A helix that displays lysines and a glutamine among small hydrophobic side chains poses a mixed chemical problem: a partner must cover the nonpolar surface without stranding the polar groups beside it. Such a helix, flanked by loops, formed the site on this target, a putative pre-16S rRNA nuclease from Bdellovibrionota.

Target sequence: MESQFAHRAILAIDYGKKVTGLATYTPEVDPFPLLYGTIPYRSDSELADQIRSIAIDENIEIIVLGLPLLTDGQESKMTKIVRVFAQVLASHLGEDRTIYLQDETLTSYEARERMKNSPSFNFKVDENKVDSVAAAIILEDFMQAGFREKLCKY

Starting nanobody: QVQLVESGGGVVQPGRSLRLSCAASGSTSSIDVMGWYRQAPGKQRELVASILTVNGFTNYADSVKGRFTISRDNSKNTMYLQMNSLKPEDTAVYYCYAVVNIDYIDLDTDDDDYWGQGTQVTVSS

Predicted structure:
């Protein structure tokens, strides 16, 4: 585990061109990642502003953005789209918040499987929460396996 | 439609510098991102640097931070990559790329990203 993150609030983002899912976690305060919600897509700039507002309101120091790679680790068109969004987000957040890119291969599938096996979801997939559960999985993977890369700001 | 033409590649000794250029033509007002990828023999293509056209915000791969600088000429639709302190590990084909209309990308088409043909950079003694 990462004592470097103890008591530092983390926001995980499952970026989507229709809906973006969010989850939060403060290591050594929260027992597990918490579902935060979703944001309907309008534009990268508007989404980045909404995330900035959440980061201010929730005192988020660390951003974990899911990076959707192909199963063999190669980049897809969606990977490149997410890299563009990461850069837009960084330009809105400033120097006080660090952005990490975390591999999210098959995270939506895993989110649905988790719901099917969870009494909290009555063992059913709730499509309205898939994206926020995916964000929670991204956050769990970040905490356990580390991260793919840290975004290097100017 | 956007066309990208790279120039400035070549063979140089370690520690020297090169400047790559990428001239964009066509529907350039819709370009939201420009940047550079590179591909070494036997390796996957990797992002090197990128720049947002709206505000000039830059991003760099860790391996080039502090050595490479991306910039744009505001009036000529030309992007540059200044590569200082070159190492043999920087040997690759460098590709200019551009992304248009980032808020309206259609995953089923290739209307939103454009690539140059590549320029070879070789760093050897």
């Amino acid at each position: 585990m990462e004592s470097q993150f103890a008591h530092r609030a983390i926001l995980a983002i499952d970026y989507g061109k229709k809906v973006t899912g969010l989850a939060t976690y403060t290591p050594e305060v929260d027992p597990f990642p918490l579902l935060y919600g979703t944001i309907p897509y309008r534009s990268d700039s508007e989404l980045a502003d909404q995330i900035r507002s959440i980061a201010i309101d929730e005192n988020i120091e660390i951003i974990v953005l899911g990076l959707p790679l192909l199963t063999d680790g190669q980049e897809s068109k969606m990977t490149k789209i997410v890299r563009v969004f990461a850069q837009v987000l960084a330009s809105h957040l400033g120097e006080d918040r660090t952005i990490y890119l975390q591999d999210e291969t098959l995270t939506s599938y895993e989110a649905r499987e988790r719901m099917k096996n969870s009494p909290s979801f009555n063992f059913k997939v709730d499509e309205n929460k898939v994206d926020s559960v995916a964000a929670a999985i991204i956050l769990e993977d970040f905490m356990q396996a580390g991260f793919r890369e840290k975004l290097c700001k100017y | 439609q956007v066309q990208l033409v790279e120039s400035g590649g070549g063979v140089v000794q370690p520690g020297r510098s090169l400047r790559l250029s990428c001239a964009a033509s066509g529907s350039t007002s819709s370009i939201d991102v420009m940047g550079w990828y590179r591909q070494a023999p036997g390796k996957q293509r990797e992002l090197v640097a990128s720049i947002l056209t709206v505000n000039g915000f830059t991003n760099y791969a860790d391996s080039v931070k502090g050595r490479f600088t991306i910039s744009r000429d505001n009036s000529k639709n030309t992007m540059y990559l200044q590569m200082n302190s070159l190492k043999p590990e920087d040997t690759a084909v460098y590709y200019c790329y551009a992304v248009v209309n980032i808020d309206y990308i259609d995953l089923d088409t290739d209307d939103d990203d454009y690539w140059g043909q590549g320029t070879q950079v070789t760093v050897s003694s």

Residues are numbered sequentially along each chain, without an antibody numbering scheme. All structures and effects on binding were computed, and none was tested by experiment.

Initially, the binder's CDR2 lay around target Q87, its CDR3 reached from target K77 to K17 and D44, and its framework touched the target's C-terminal tail. Each mutant was made from the incumbent, the best design so far, and compared with it.

Binding by the D113F mutant was predicted to surpass that of the starting design. In CDR3, the aspartate had only grazed target K80, whereas phenylalanine packed against target K77, K80 and I81. Lysine carries a hydrocarbon stem beneath its charge, and the ring probably profited from covering those stems and the isoleucine. The mutant became the incumbent.

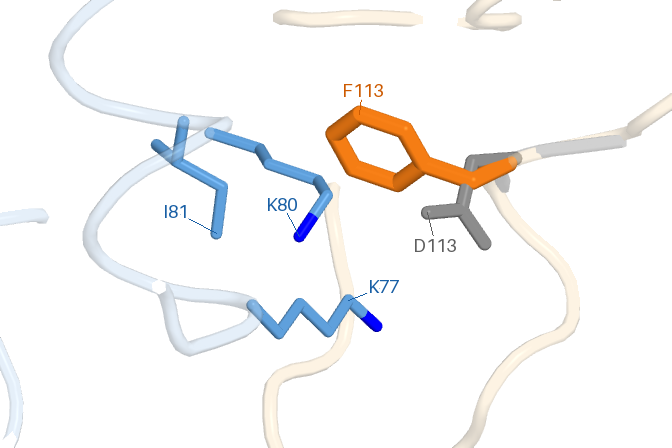
D113F beside target K77, K80 and I81, with the old side chain gray, the new one orange and target residues blue. Each close-up shows one of several predicted models, with close polar atoms joined by dashes; the discussion ignores those that don't recur across predictions.

With F113Q, the modelled association deteriorated sharply. Glutamine only brushed target K77 and K80 and no longer reached I81. Since a neutral amide could not replace the ring, the earlier gain probably came from nonpolar packing more than from removing a charge. F113 stayed.

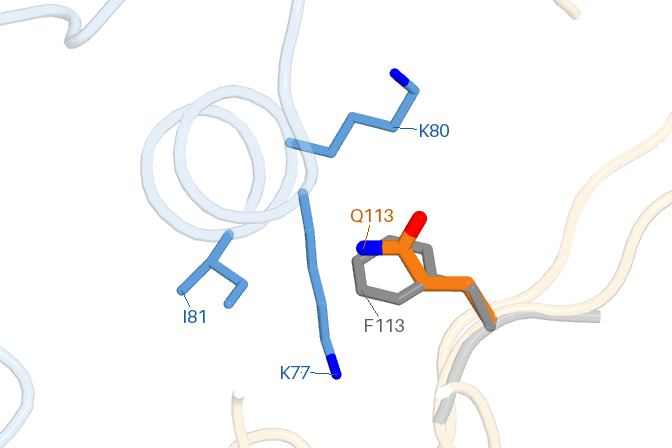
F113Q beside target K77, K80 and I81.

Introducing F57Q, N59R and D103T together brought a large decline in predicted binding. In CDR2, F57 had packed on target Q87, A90, S91 and K153, and N59 on Q87 and L151. In CDR3, D103 had hydrogen-bonded to target Y41 and the backbone of D44. The mutant could not be placed reliably on the target, so no single substitution could be blamed, and all were discarded.

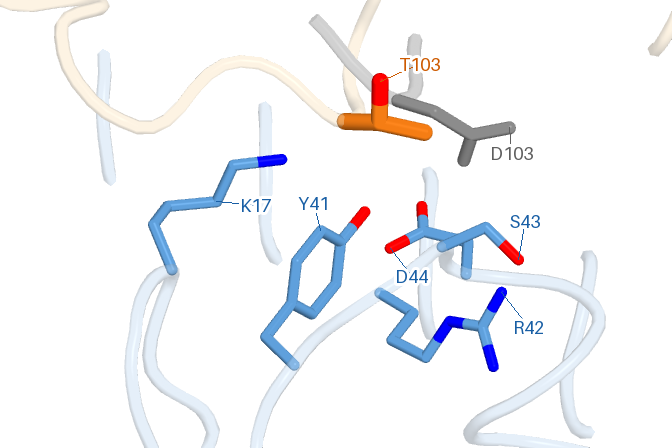
D103T near target K17, Y41, S43 and D44.

Predicted binding by the F57Y mutant resembled that of the incumbent. Tyrosine kept the same packing and the backbone hydrogen bond to target Q87, while binder T58 gained a hydrogen bond to the backbone of target K153. The ring apparently mattered more than the added hydroxyl, and phenylalanine was retained.

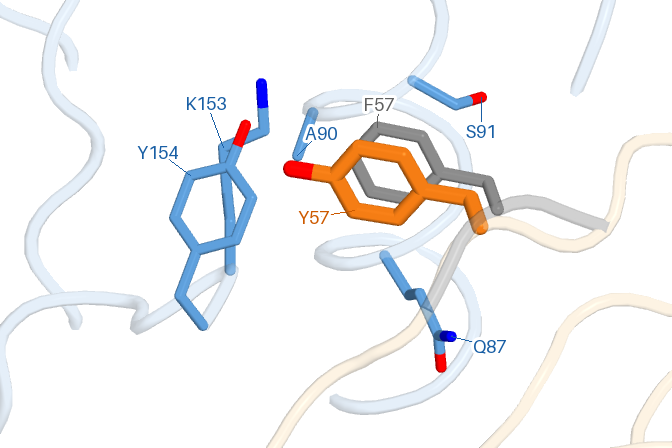
F57Y among target Q87, A90, S91, K153 and Y154.

With N59G, the association seemed to hold in the model. Glycine gave up the asparagine's packing on target Q87 and L151, leaving only marginal contact with Q87 and C152. That packing seemed to contribute little, but its removal offered no advantage, and N59 remained.

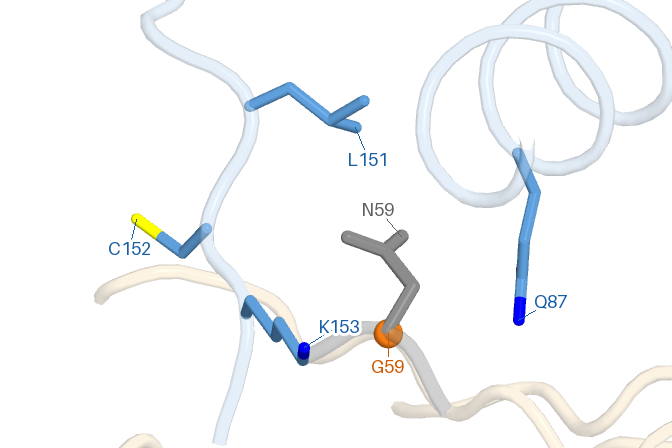
N59G near target Q87, L151, C152 and K153.

Combining F57L, D103I and T109Y produced a steep fall in expected binding, and no dependable pose emerged. Leucine removed the ring beside target A90 and S91, and isoleucine could not form D103's side-chain hydrogen bonds. Tyrosine added bulk where the CDR3 backbone at T109 had bonded to target K77. Any of these could have been responsible, and none was kept.

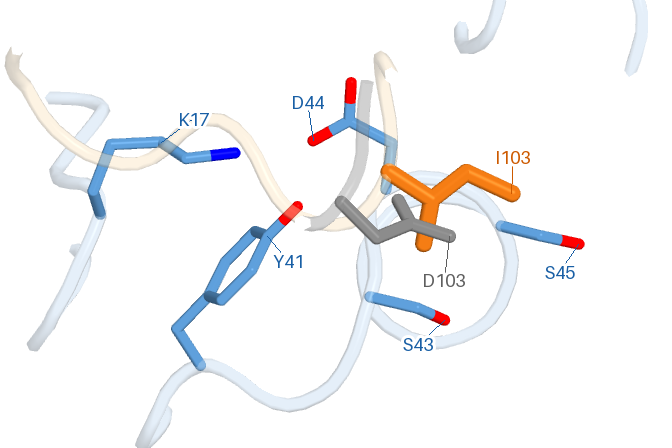
D103I, overlaid on the earlier design's pose, near target K17, Y41, S43 and D44.

Binding by the S50E, L107F and D112A mutant was predicted to trail far behind the incumbent's. In CDR2, S50 had hydrogen-bonded to target Q87 through both backbone and side chain. In CDR3, L107 had rested on target M78 and D112 had formed a salt bridge with K77. Crowding at Q87 or loss of the ion pair could have hurt, but the mutant's position was too uncertain to tell. The incumbent stood.

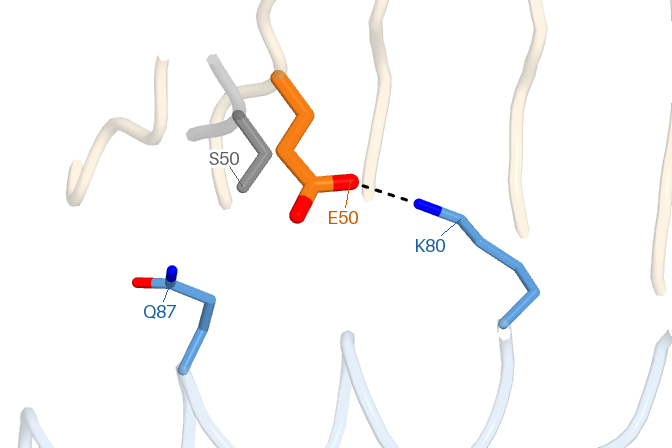
S50E near target K80 and Q87.

With V33F and V54D, the computed association improved. In CDR1, valine had packed on target V84 alone, and phenylalanine extended this contact to Q87. Position 54, in CDR2, had no lasting target contact in either form. Elsewhere, binder Y37 shifted from target K80 to E75, Y97 settled against K80, and the L107 backbone bonded to K77, while some contacts with target C152 lapsed. The larger ring was the likelier cause, though it was not tested alone. Both substitutions were carried forward.

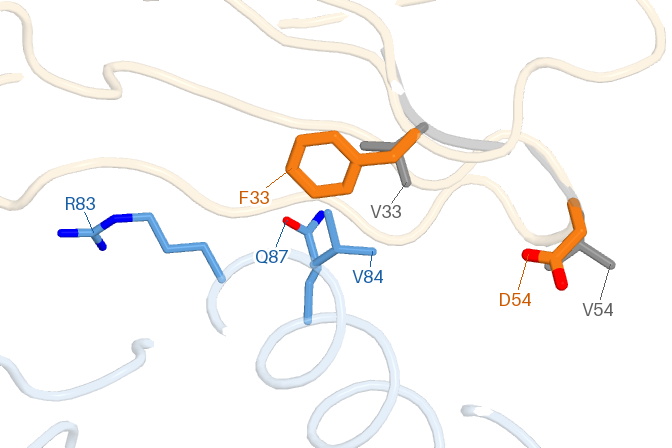
V33F and V54D, shown with target R83, V84 and Q87.

Introducing I51A and D110E led to a large predicted loss of binding. Position 51, in CDR2, scarcely met target Q87 before or after. In CDR3, D110 had formed a salt bridge with target K77, but the longer glutamate merely packed against it, and the L107 backbone bond to K77 disappeared. Preserving the charge had not preserved the ion pair, although alanine might also have loosened the binder's own core. Neither substitution was adopted.

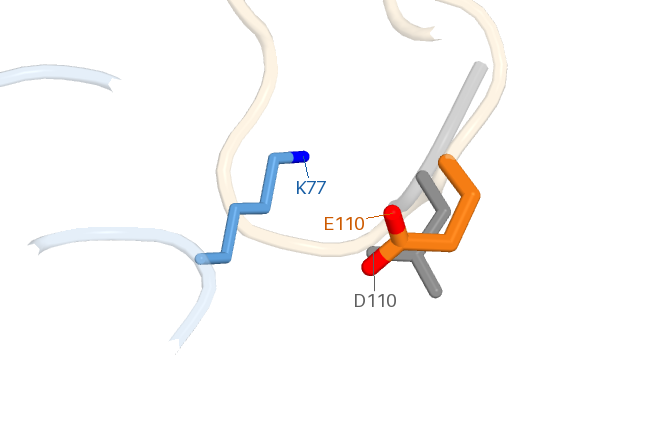
D110E beside target K77.

Predicted binding by the F57N and V99Y mutant fell far short of the incumbent's. Asparagine replaced the ring that had covered target A90 and S91, and tyrosine enlarged a CDR3 residue that had just reached target V84. Lost packing and new crowding were both plausible, but the model yielded no trustworthy arrangement of the complex. The pair was dropped.

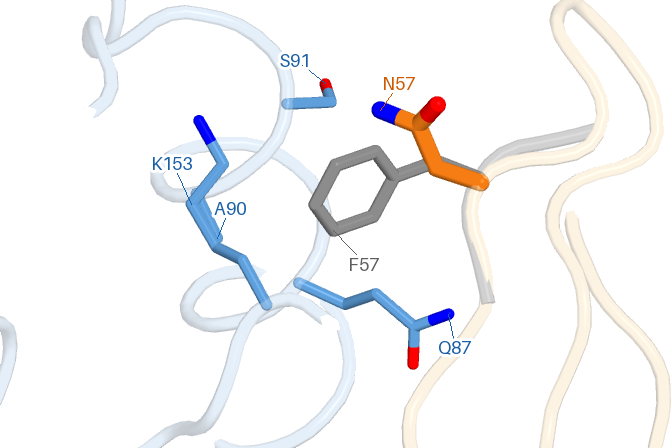
F57N, overlaid on the earlier design's pose, near target Q87, A90, S91 and K153.

With D32E, F57W and Y104N, the association was predicted to improve. Tryptophan kept the backbone bond to target Q87 and the packing on A90, S91 and K153, and it traded packing on Q87 for the loop residues G94 and E95. Binder N59 and Y60 gained hydrogen bonds to the backbone of target C152, although F113 lost touch with I81. Position 32, in CDR1, remained without steady contact, and position 104, in CDR3, still only skimmed target K17. The broader indole therefore offered the readiest explanation, without being isolated. This mutant became the incumbent.

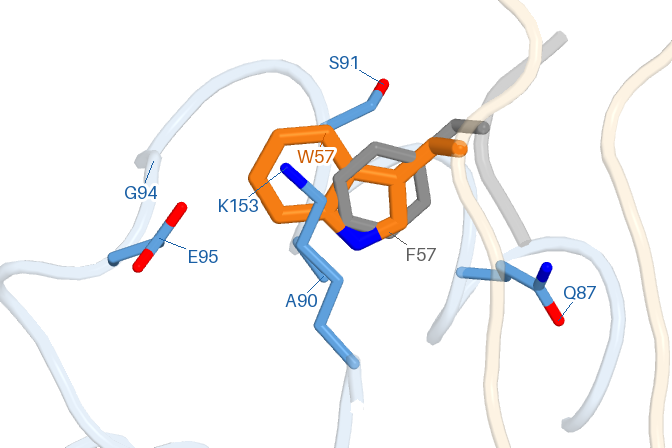
F57W among target Q87, A90, S91, G94, E95 and K153.

Introducing W57T and I105W caused a marked drop in modelled binding. Threonine preserved the backbone bond to target Q87 but packed only on S91. In CDR3, tryptophan kept the isoleucine's contact with target I81 and added K17. Meanwhile, binder L107 and D110 lost their bonds to target K77, and D112 formed a salt bridge there instead. The shrunken surface at 57 or the disturbed CDR3 could each have explained the result, and the incumbent remained.

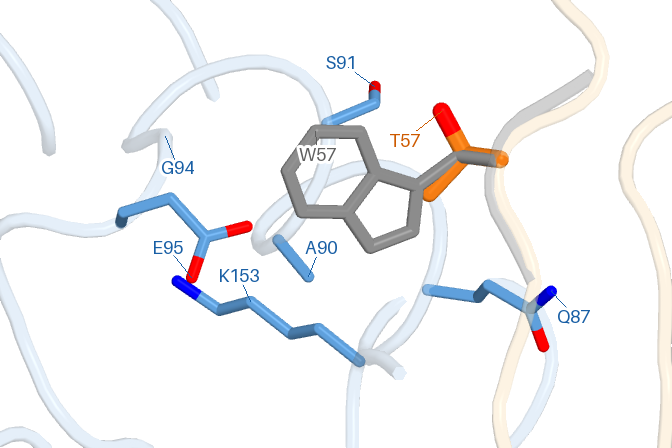
W57T among target Q87, A90, S91, G94, E95 and K153.

Binding by the L52P mutant was computed to be far weaker than the incumbent's. This CDR2 leucine had packed on target Q87 and V88, whereas proline hardly reached Q87. Hydrogen bonds also vanished from binder N55 to target S91, and from T58 and N59 to the tail's backbone. Proline restricts the main chain and lacks an amide hydrogen, so it probably distorted the loop as well as removing packing. L52 stayed.

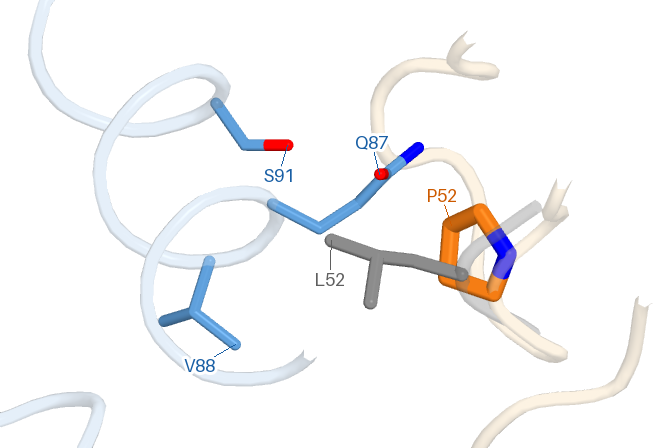
L52P near target Q87, V88 and S91.

With N59S, I102L and D110N, the predicted association deteriorated greatly. Serine lost the asparagine's hydrogen bond to the backbone of target C152. In CDR3, leucine reproduced the isoleucine's packing on target V84 and its backbone bond to K17, but neutral N110 forfeited the salt bridge with K77. Because glycine had been tolerated at 59, albeit in an earlier design, the lost charge was the leading suspect. The set was rejected.

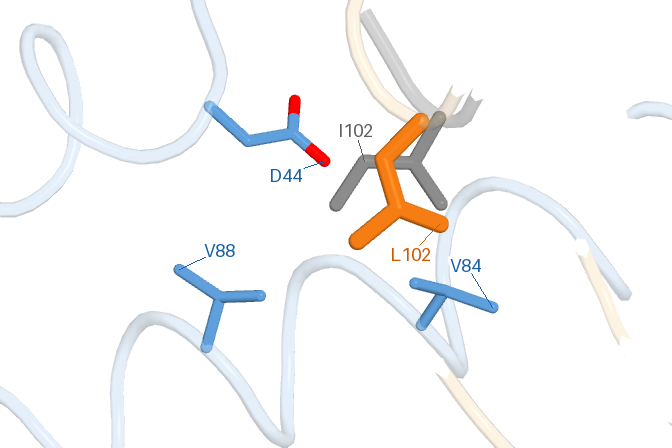
I102L near target D44, V84 and V88.

Introducing D108E gave no appreciable shift in predicted binding. Both acids made only glancing contact with target K77, so this CDR3 position apparently had no precise pairing for an extra methylene to upset. D108 was retained.

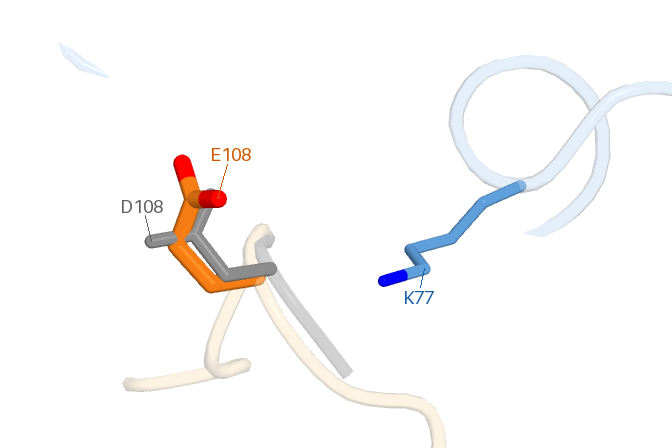
D108E beside target K77.

Binding by the N104G and F113S mutant was predicted to trail that of the incumbent. Glycine gave up a faint contact with target K17, and serine lost the ring's packing on target K77. The bonds from binder L107 and D110 to K77 also disappeared. This agreed with the earlier preference for phenylalanine at 113, though glycine's flexibility might have contributed. Neither substitution was kept.

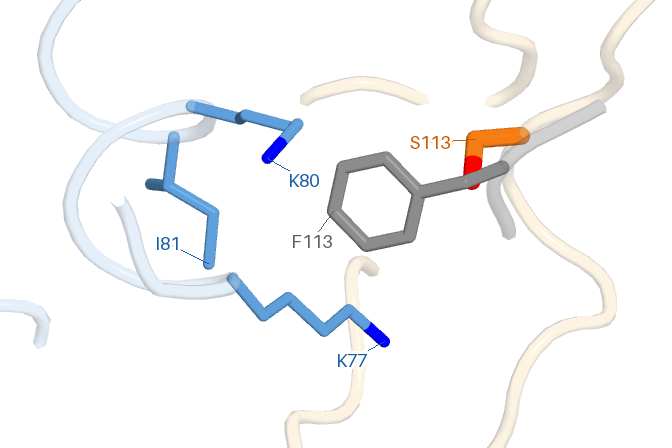
F113S near target K77, K80 and I81.

The best design overall thus carried D32E, V33F, V54D, F57W, Y104N and D113F. Its interface was modelled with confidence, and its predicted binding far exceeded that of the starting nanobody.

Final sequence: QVQLVESGGGVVQPGRSLRLSCAASGSTSSIEFMGWYRQAPGKQRELVASILTDNGWTNYADSVKGRFTISRDNSKNTMYLQMNSLKPEDTAVYYCYAVVNIDNIDLDTDDDFYWGQGTQVTVSS

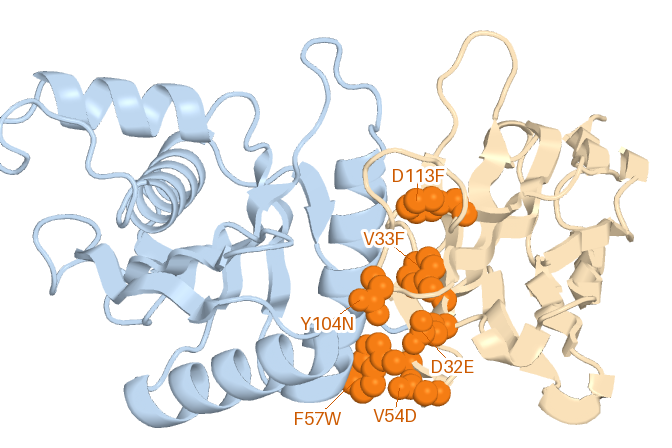
The whole final complex, with the target pale blue, the binder pale orange and side chains that differ from the start as orange spheres.

The predictions favored aromatic side chains along the target helix: binder F113 against K77, F33 over V84 and Q87, and W57 across A90, S91 and the adjoining loops. Only at 113 was the gain isolated by a single substitution. They also favored leucine at binder position 52, against target Q87 and V88, and probably aspartate at 110, paired with target K77. Hydrogen bonds from binder S50 to target Q87, and from binder D103 to target Y41 and D44, persisted in the final design, though their value was never tested separately. Binder positions 59 and 108 showed some latitude.

The clearest things to avoid were proline at binder position 52 and a polar replacement for F113. Every mutant with a nonaromatic residue at 57, or with altered length or charge at 110, also fared badly in the models, though always alongside other substitutions. The site appeared to reward broad rings over its nonpolar surface, provided the polar contacts around target K77 and Q87 stayed intact.